Interviewer: The target is an acetyltransferase (GNAT) family protein from Paracoccaceae.

Target sequence: MIIRPATPADLPGIRAIAEAAYRPYVARNGLEPAPLNEDYAACLPRTWVLDEDGPQGFVVLIDQPDHMLLDNVAVGPGAQGKGYGRALMDFAEGHARAAHLPAIRLYTQEIMVENLAIYTRRGYVETHRATEDGLPRVFMEKRL

Starting minibinder: SDLDDLSPEEQRERLRKVLHGAYEAMQKRLGKKIDKKTDKYIKELIKIADKSKDAEDFDKRFKKFERALR

Predicted structure:
Amino acid sequence: MIIRPATPADLPGIRAIAEAAYRPYVARNGLEPAPLNEDYAACLPRTWVLDEDGPQGFVVLIDQPDHMLLDNVAVGPGAQGKGYGRALMDFAEGHARAAHLPAIRLYTQEIMVENLAIYTRRGYVETHRATEDGLPRVFMEKRL
Amino acid sequence: SDLDDLSPEEQRERLRKVLHGAYEAMQKRLGKKIDKKTDKYIKELIKIADKSKDAEDFDKRFKKFERALR
């Protein structure tokens, strides 16, 4: 298992992972999460792939002046229980530390309550809530 | 990490706060339109947080709950 920069050849795998990871949430509130409609080709320069016999997960990381933005993280359905989500989160936080950024930030939807619990367990603290493009989001930060 | 530096009671309260806050906001926004399975799921997650003594205990109970849904 390695985490490496994404290439254009990864796009079908990235799109399939995003579809599988995010489509189920539509049933919870009737809203399509932003990753279902994302331009993943445009995201490639900021995308890292967890590779184990092909893409098993990915993360999109955006450098900001005073924090790393974890814009997207997803793990494929066949990869559940293998620690890939933990590996991608550890990578994101390590990447931010290597960039000498004092914080990493993310957001998730209110209805993605398992994500809220996971991020809280990892030391993320809610900073605020906002509805953006009709999507009710919880914004969180971890100081590094 | 930072959560592990907190007392067990503080860890539990942090988890409870985020989950209760999410549920309250969702009820205000959706009310009766919330999917019944989702409402039940979140309520069970809150019960798990209320019963857990710390974050590690929460994680163990949560994983057990998710496996039982299969």
């Amino acid at each position: 298992m390695i985490i490496r920069p994404a290439t254009p050849a990864d796009l079908p795998g990235i799109r399939a992972i995003a579809e599988a990871a995010y489509r189920p949430y539509v049933a919870r509130n009737g809203l399509e999460p932003a990753p279902l409609n994302e331009d993943y080709a445009a995201c490639l320069p900021r995308t890292w792939v967890l590779d184990e016999d092909g893409p098993q997960g990915f993360v999109v990381l955006i450098d900001q002046p005073d924090h790393m933005l974890l814009d997207n993280v997803a793990v494929g359905p066949g990869a559940q229980g293998k620690g890939y989500g933990r590996a991608l989160m550890d990578f994101a936080e390590g990447h931010a530390r290597a960039a000498h950024l004092p914080a990493i930030r993310l957001y998730t939807q209110e209805i993605m309550v398992e994500n809220l619990a996971i991020y809280t367990r990892r030391g993320y603290v809610e900073t605020h809530r906002a509805t953006e493009d009709g999507l009710p989001r919880v914004f969180m930060e971890k100081r590094l | 990490s930072d959560l592990d530096d907190l007392s067990p009671e503080e860890q539990r309260e942090r988890l409870r706060k985020v989950l209760h806050g999410a549920y309250e906001a969702m009820q205000k926004r959706l009310g009766k339109k919330i999917d019944k399975k989702t409402d039940k799921y979140i309520k069970e997650l809150i019960k798990i947080a209320d019963k857990s003594k710390d974050a590690e205990d929460f994680d163990k109970r949560f994983k057990k709950f998710e496996r039982a849904l299969r």

All structures and binding effects here come from computation rather than measurement.

The first substitution is V18A, at a valine in binder helix 1 that rests against the target's L116 and T120. What happens?

Designer: The variant is predicted to bind more weakly than the starting design. Its placement is too uncertain to assign contacts, but alanine lacks two of valine's carbons and probably covers less of that target helix.

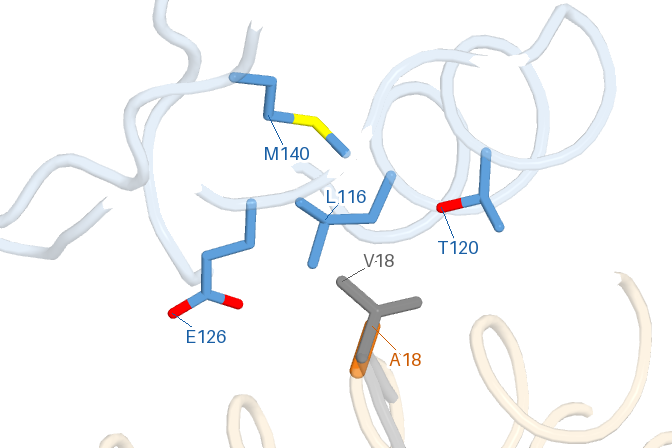
V18A, with the old side chain in gray, the new one in orange, and target residues L116, T120, E126 and M140 in blue. Here and below, any dashes link polar atoms that lie close in one sampled model; a bond that most other predictions lack is treated as absent in the text.

Interviewer: What about V18K, replacing the same valine beside target L116 and T120?

Designer: That is a predicted loss, so valine stays. Where the lysine sits is unclear, though its charge may be poorly suited to a spot against leucine.

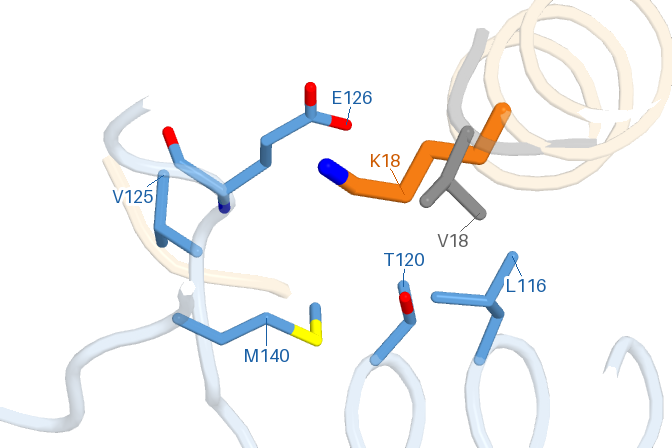
V18K near target L116, T120, V125 and E126.

Interviewer: In binder helix 2, I42 touches target V113. How does I42M fare?

Designer: Predicted affinity is lower, and no reliable arrangement of the complex emerges. Both side chains are hydrophobic, so shape may matter: methionine is longer and more flexible than the branched isoleucine.

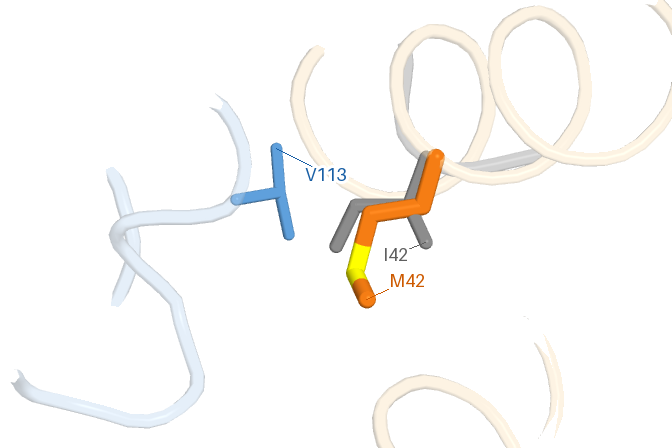
I42M beside target V113.

Interviewer: Next is A25R+T38Q. Binder A25, in helix 1, grazes target E110 and R129, while T38, in helix 2, leans on target R28.

Designer: The pair is expected to reduce affinity. The new contacts are uncertain. Both side chains grow and could crowd the interface, but neither substitution can be singled out.

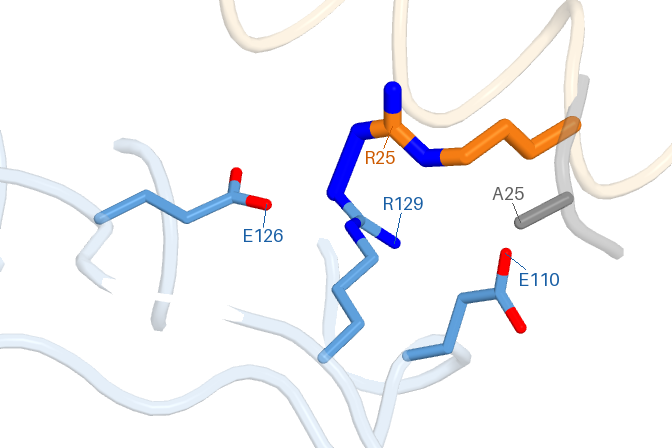
A25R with target E110, E126 and R129.

Interviewer: And L15K+Y41K? L15 in binder helix 1 lies against target A117 and T120. Y41 in helix 2 contacts target R28, V113 and E114, with a hydrogen bond to E114.

Designer: This design is predicted to bind more weakly, with no dependable position on the target. Putting charges in place of two packing residues plausibly costs hydrophobic contact, though either could be responsible.

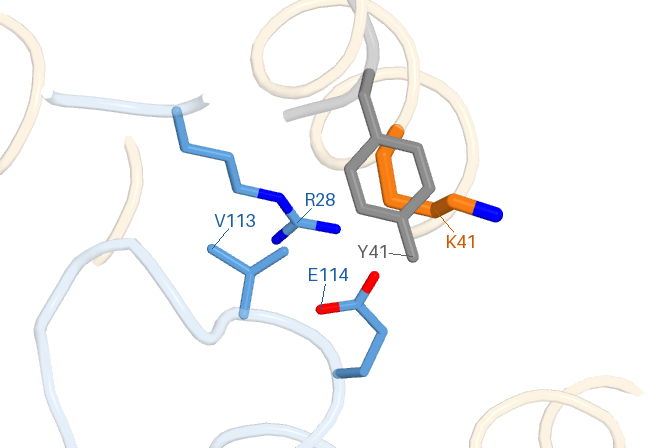
Y41K with target R28, V113 and E114.

Interviewer: R29 in binder helix 1 forms a salt bridge with target E110, hydrogen-bonds to T131 and touches P136. What does R29L do?

Designer: It gives a predicted loss. The bound geometry is unresolved, but leucine can supply neither the salt bridge nor the hydrogen bond, which is a likely cause.

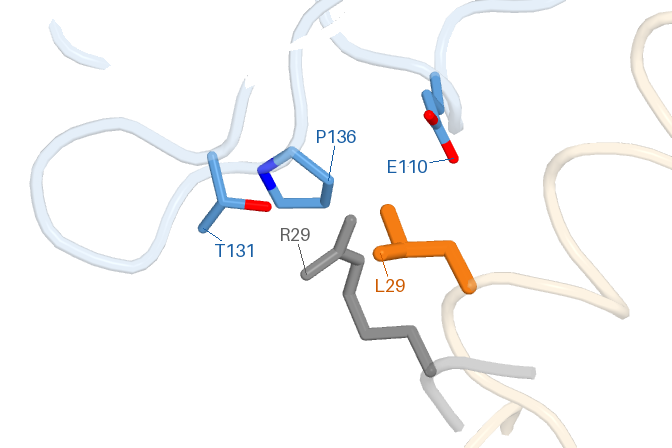
R29L with target E110, T131 and P136.

Interviewer: How about L3D+A25Y? Binder L3 sits in a loop against target R121, and binder A25 lightly brushes target E110 and R129.

Designer: Predicted affinity is essentially unchanged, so the starting sequence remains the best design so far. D3 only skims target G123, K142 and R143, and Y25 stays marginal to E110 and R129. Binder L45 and F62 gain contacts with target E114 and I118, respectively. Meanwhile, binder G21 loses its backbone hydrogen bond to target R129, and binder R29 lets go of T131 and P136. These changes may cancel out.

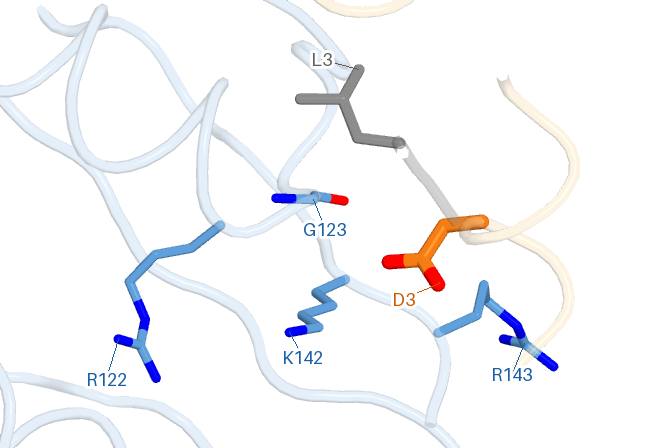
L3D near target R122, G123, K142 and R143, with the old binder overlaid on the new pose.

Interviewer: R14 in binder helix 1 rests on target V125. What comes of R14F?

Designer: It is expected to reduce affinity. A hydrophobic ring might seem suited to valine, and without a trustworthy placement, the contacts offer no explanation.

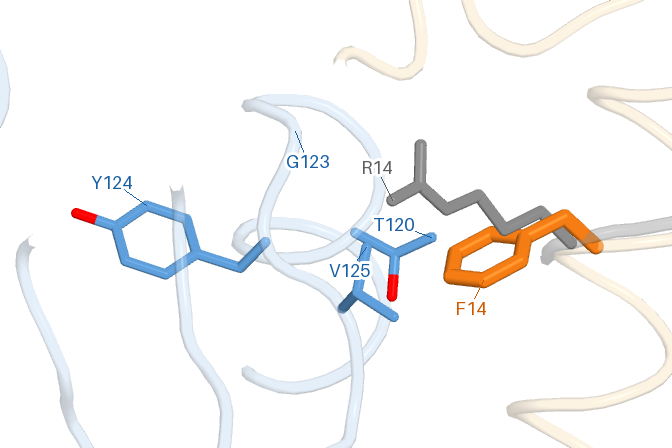
R14F overlaid on the earlier design's pose, with target T120, G123, Y124 and V125.

Interviewer: The next round is I42E+F62Y. Binder I42 contacts target V113, and F62, in binder helix 3, contacts target E114.

Designer: Predicted affinity is lower, and the starting design is kept. The variant's contacts cannot be read reliably. A carboxylate beside the hydrophobic V113 could be unfavorable, but the tyrosine's effect cannot be separated from it.

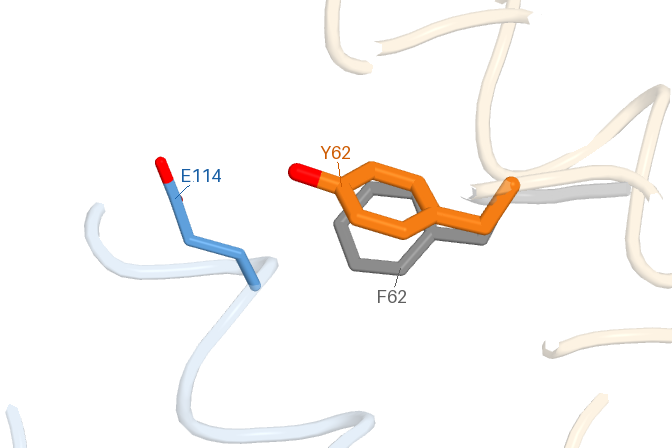
F62Y overlaid on the earlier design's pose, beside target E114.

Interviewer: What about Y41F+A55G? Binder Y41 touches target R28, V113 and E114 and hydrogen-bonds to E114. A55, in binder helix 3, sits against target R121.

Designer: That brings a large predicted gain and becomes the best design so far. F41 keeps the packing without the hydrogen bond, while the backbone of G55 hydrogen-bonds to target R121. Binder L15 and F58 also reach R121, and binder T38 meets target I111. Removing alanine's methyl group may let the arginine settle closer, although this round alone cannot divide the credit.

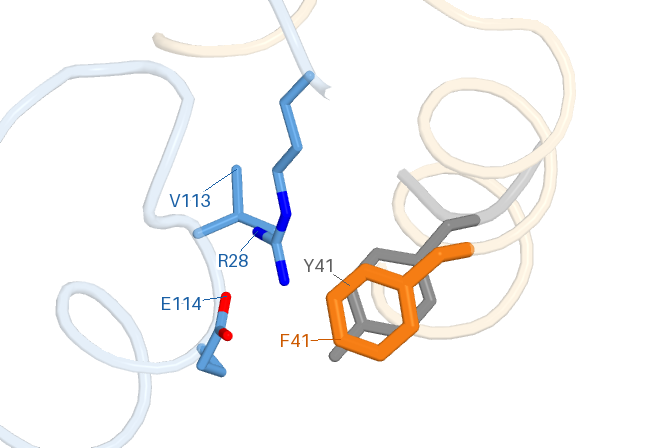
Y41F with target R28, V113 and E114.

Interviewer: On that design, A25S replaces the binder alanine that only just reaches target E110 and R129. What follows?

Designer: The variant is predicted to bind more tightly, and S25 is carried forward. It hydrogen-bonds to target E110, so the small hydroxyl probably turns a glancing contact with the carboxylate into a useful one.

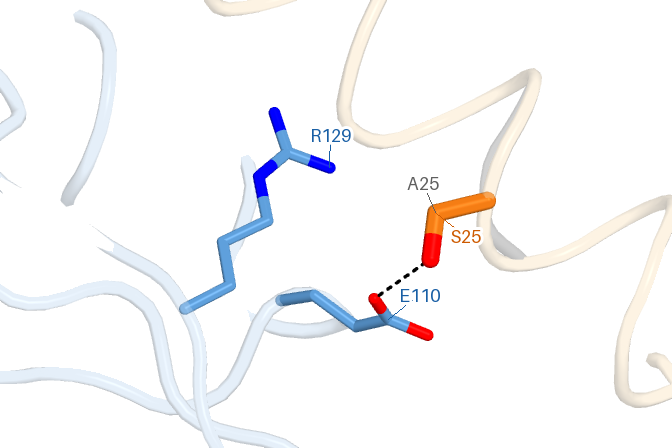
A25S with target E110 and R129.

Interviewer: Q11, in binder helix 1, makes only faint contact with target R121. How does Q11S do?

Designer: It is a predicted loss, so glutamine stays. Serine is similarly peripheral, but binder L15 loses target R121 and binder F62 loses target I118. The effect may be indirect, since the local contacts do not explain it.

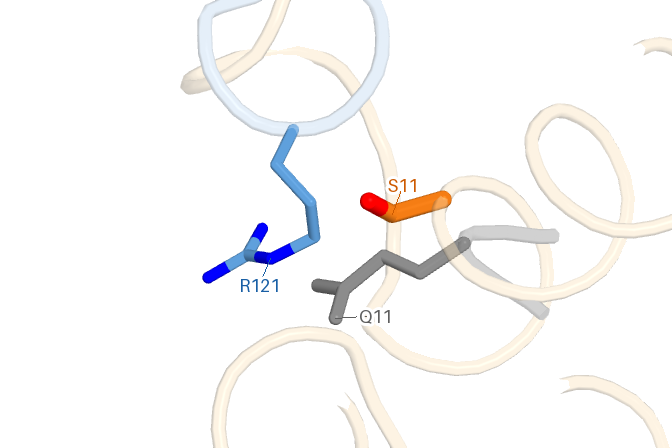
Q11S near target R121.

Interviewer: And G55S, at the binder glycine whose backbone hydrogen-bonds to target R121?

Designer: Predicted affinity is much lower. Serine loses that bond and hardly reaches R121, while binder L15 and F62 again part from target R121 and I118. Neither alanine nor serine makes the backbone bond, suggesting that even a small side chain gets in the way.

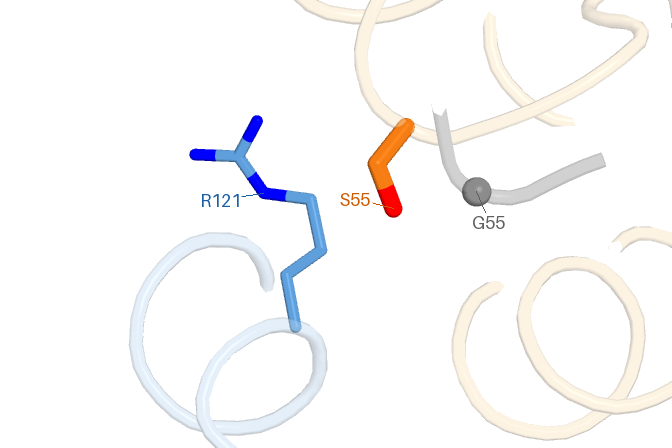
G55S beside target R121.

Interviewer: F41Y restores the binder's original tyrosine, where phenylalanine now lies against target R28, V113 and E114. What is the result?

Designer: It is expected to enhance affinity, making this the best design so far, with S25 and G55 retained. Y41 contacts target V113 and E114 without recovering its hydrogen bond, so the contacts leave the gain unexplained. The result does suggest that A55G drove the earlier paired improvement.

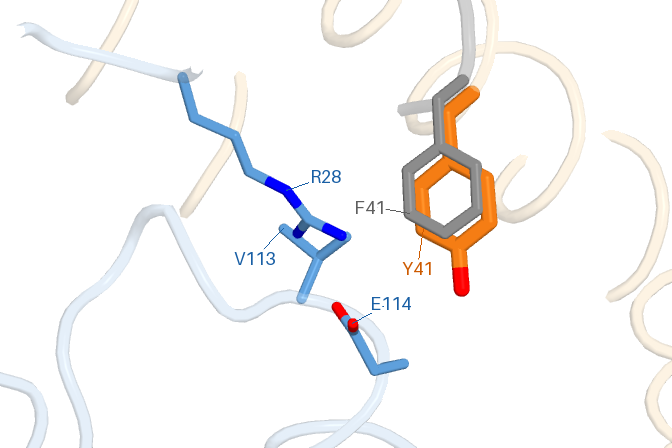
F41Y with target R28, V113 and E114.

Interviewer: What does S25A do, given that binder S25 hydrogen-bonds to target E110?

Designer: This reversal is predicted to bind more weakly, so serine is kept. Alanine returns to grazing target E110 and R129, which supports the idea that the hydroxyl's bond is useful.

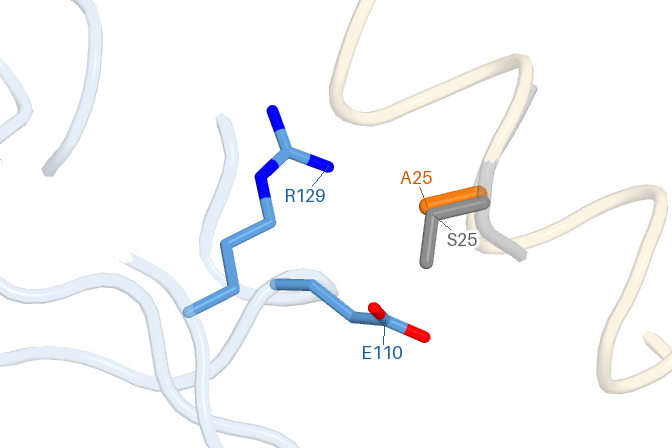
S25A with target E110 and R129.

Interviewer: L45 in binder helix 2 leans on target V113. How does L45V compare?

Designer: Predicted affinity is about the same, and leucine stays. The shorter valine scarcely reaches V113, and binder F62 loses target I118. Those contacts appear to contribute little here.

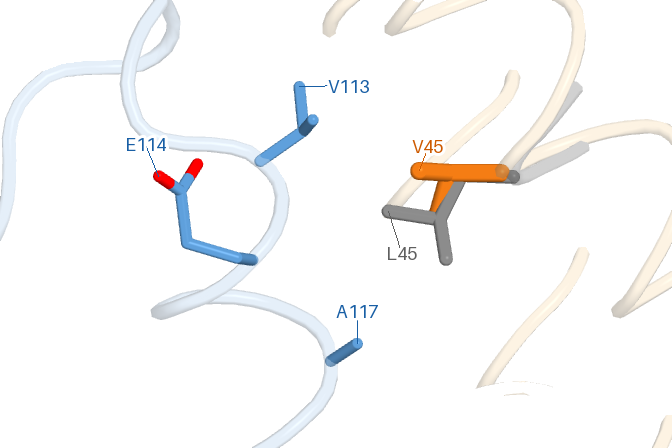
L45V with target V113, E114 and A117.

Interviewer: And I42F, at the binder isoleucine that also sits against target V113?

Designer: That produces a large predicted loss. F42 still contacts V113, but binder L19, M26 and T38 lose their contacts with target V113, E110 and I111, respectively. The bulky ring probably holds its neighbors away from the surface. Together with I42M, this suggests that hydrophobicity alone is insufficient here.

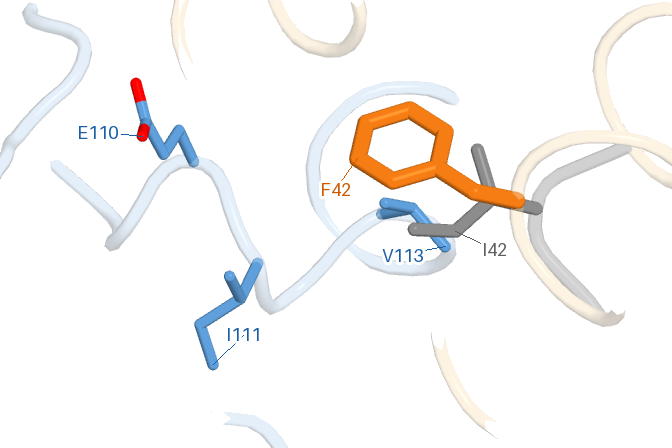
I42F with target E110, I111 and V113.

Interviewer: F58, in binder helix 3, covers target A117 and R121. What happens with F58Q?

Designer: It is expected to reduce affinity sharply, so phenylalanine stays. Q58 merely brushes R121, and the binder shifts. Binder L19 leaves target V113, and binder F62 leaves E114 and I118. Binder R14 gains target V125, while binder Y41 gains R28 and a hydrogen bond to E114, apparently without compensating. The ring likely provides a broad nonpolar surface that glutamine cannot replace.

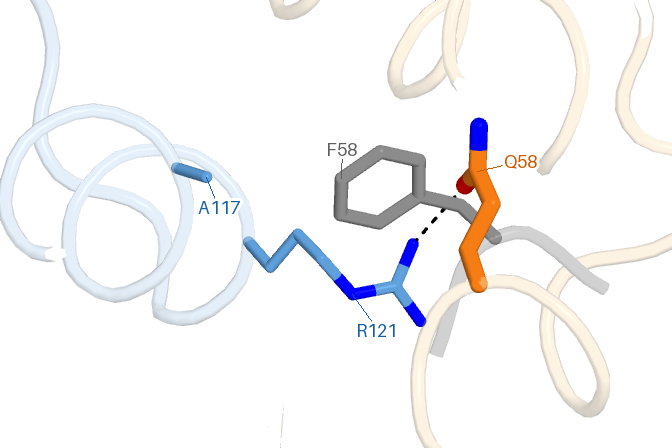
F58Q with target A117 and R121.

Interviewer: Which design is best overall?

Designer: The one carrying A25S+A55G, with tyrosine back at position 41. It is predicted to bind much more tightly than the starting design, and its interface is modelled with confidence.

Final sequence: SDLDDLSPEEQRERLRKVLHGAYESMQKRLGKKIDKKTDKYIKELIKIADKSKDGEDFDKRFKKFERALR

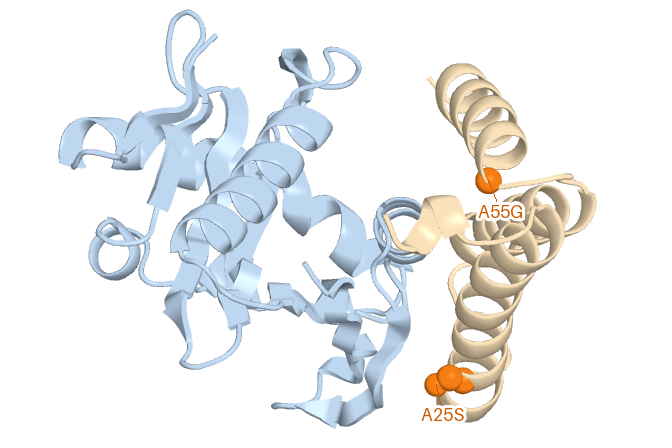
The final complex, with the target in pale blue, the binder in pale orange, and the A25S and A55G positions as orange spheres.

Interviewer: What does this target want from a binder?

Designer: The predictions favor a closely fitted hydrophobic face against the target helix running from V113 to R121. Binder L15, V18, L19, Y41, I42, F58 and F62 supply much of it. Single substitutions support valine at 18, isoleucine at 42, phenylalanine at 58, and tyrosine over phenylalanine at 41. Position 45 accepts leucine or valine.

Around that face, the predictions favor specific polar partners. Target E110 takes a hydrogen bond from binder S25 and a salt bridge from binder R29. Target R121 bonds to the backbone of binder G55 and forms a salt bridge with binder D59, a position never varied.

They argue against shrinking or charging binder position 18, putting methionine or a bulky ring at 42, adding a side chain at 55, or replacing the ring at 58 with a polar group. They also favor keeping the binder's arginines at 14 and 29 and its glutamine at 11, even though the contacts suggest a clear reason only for R29.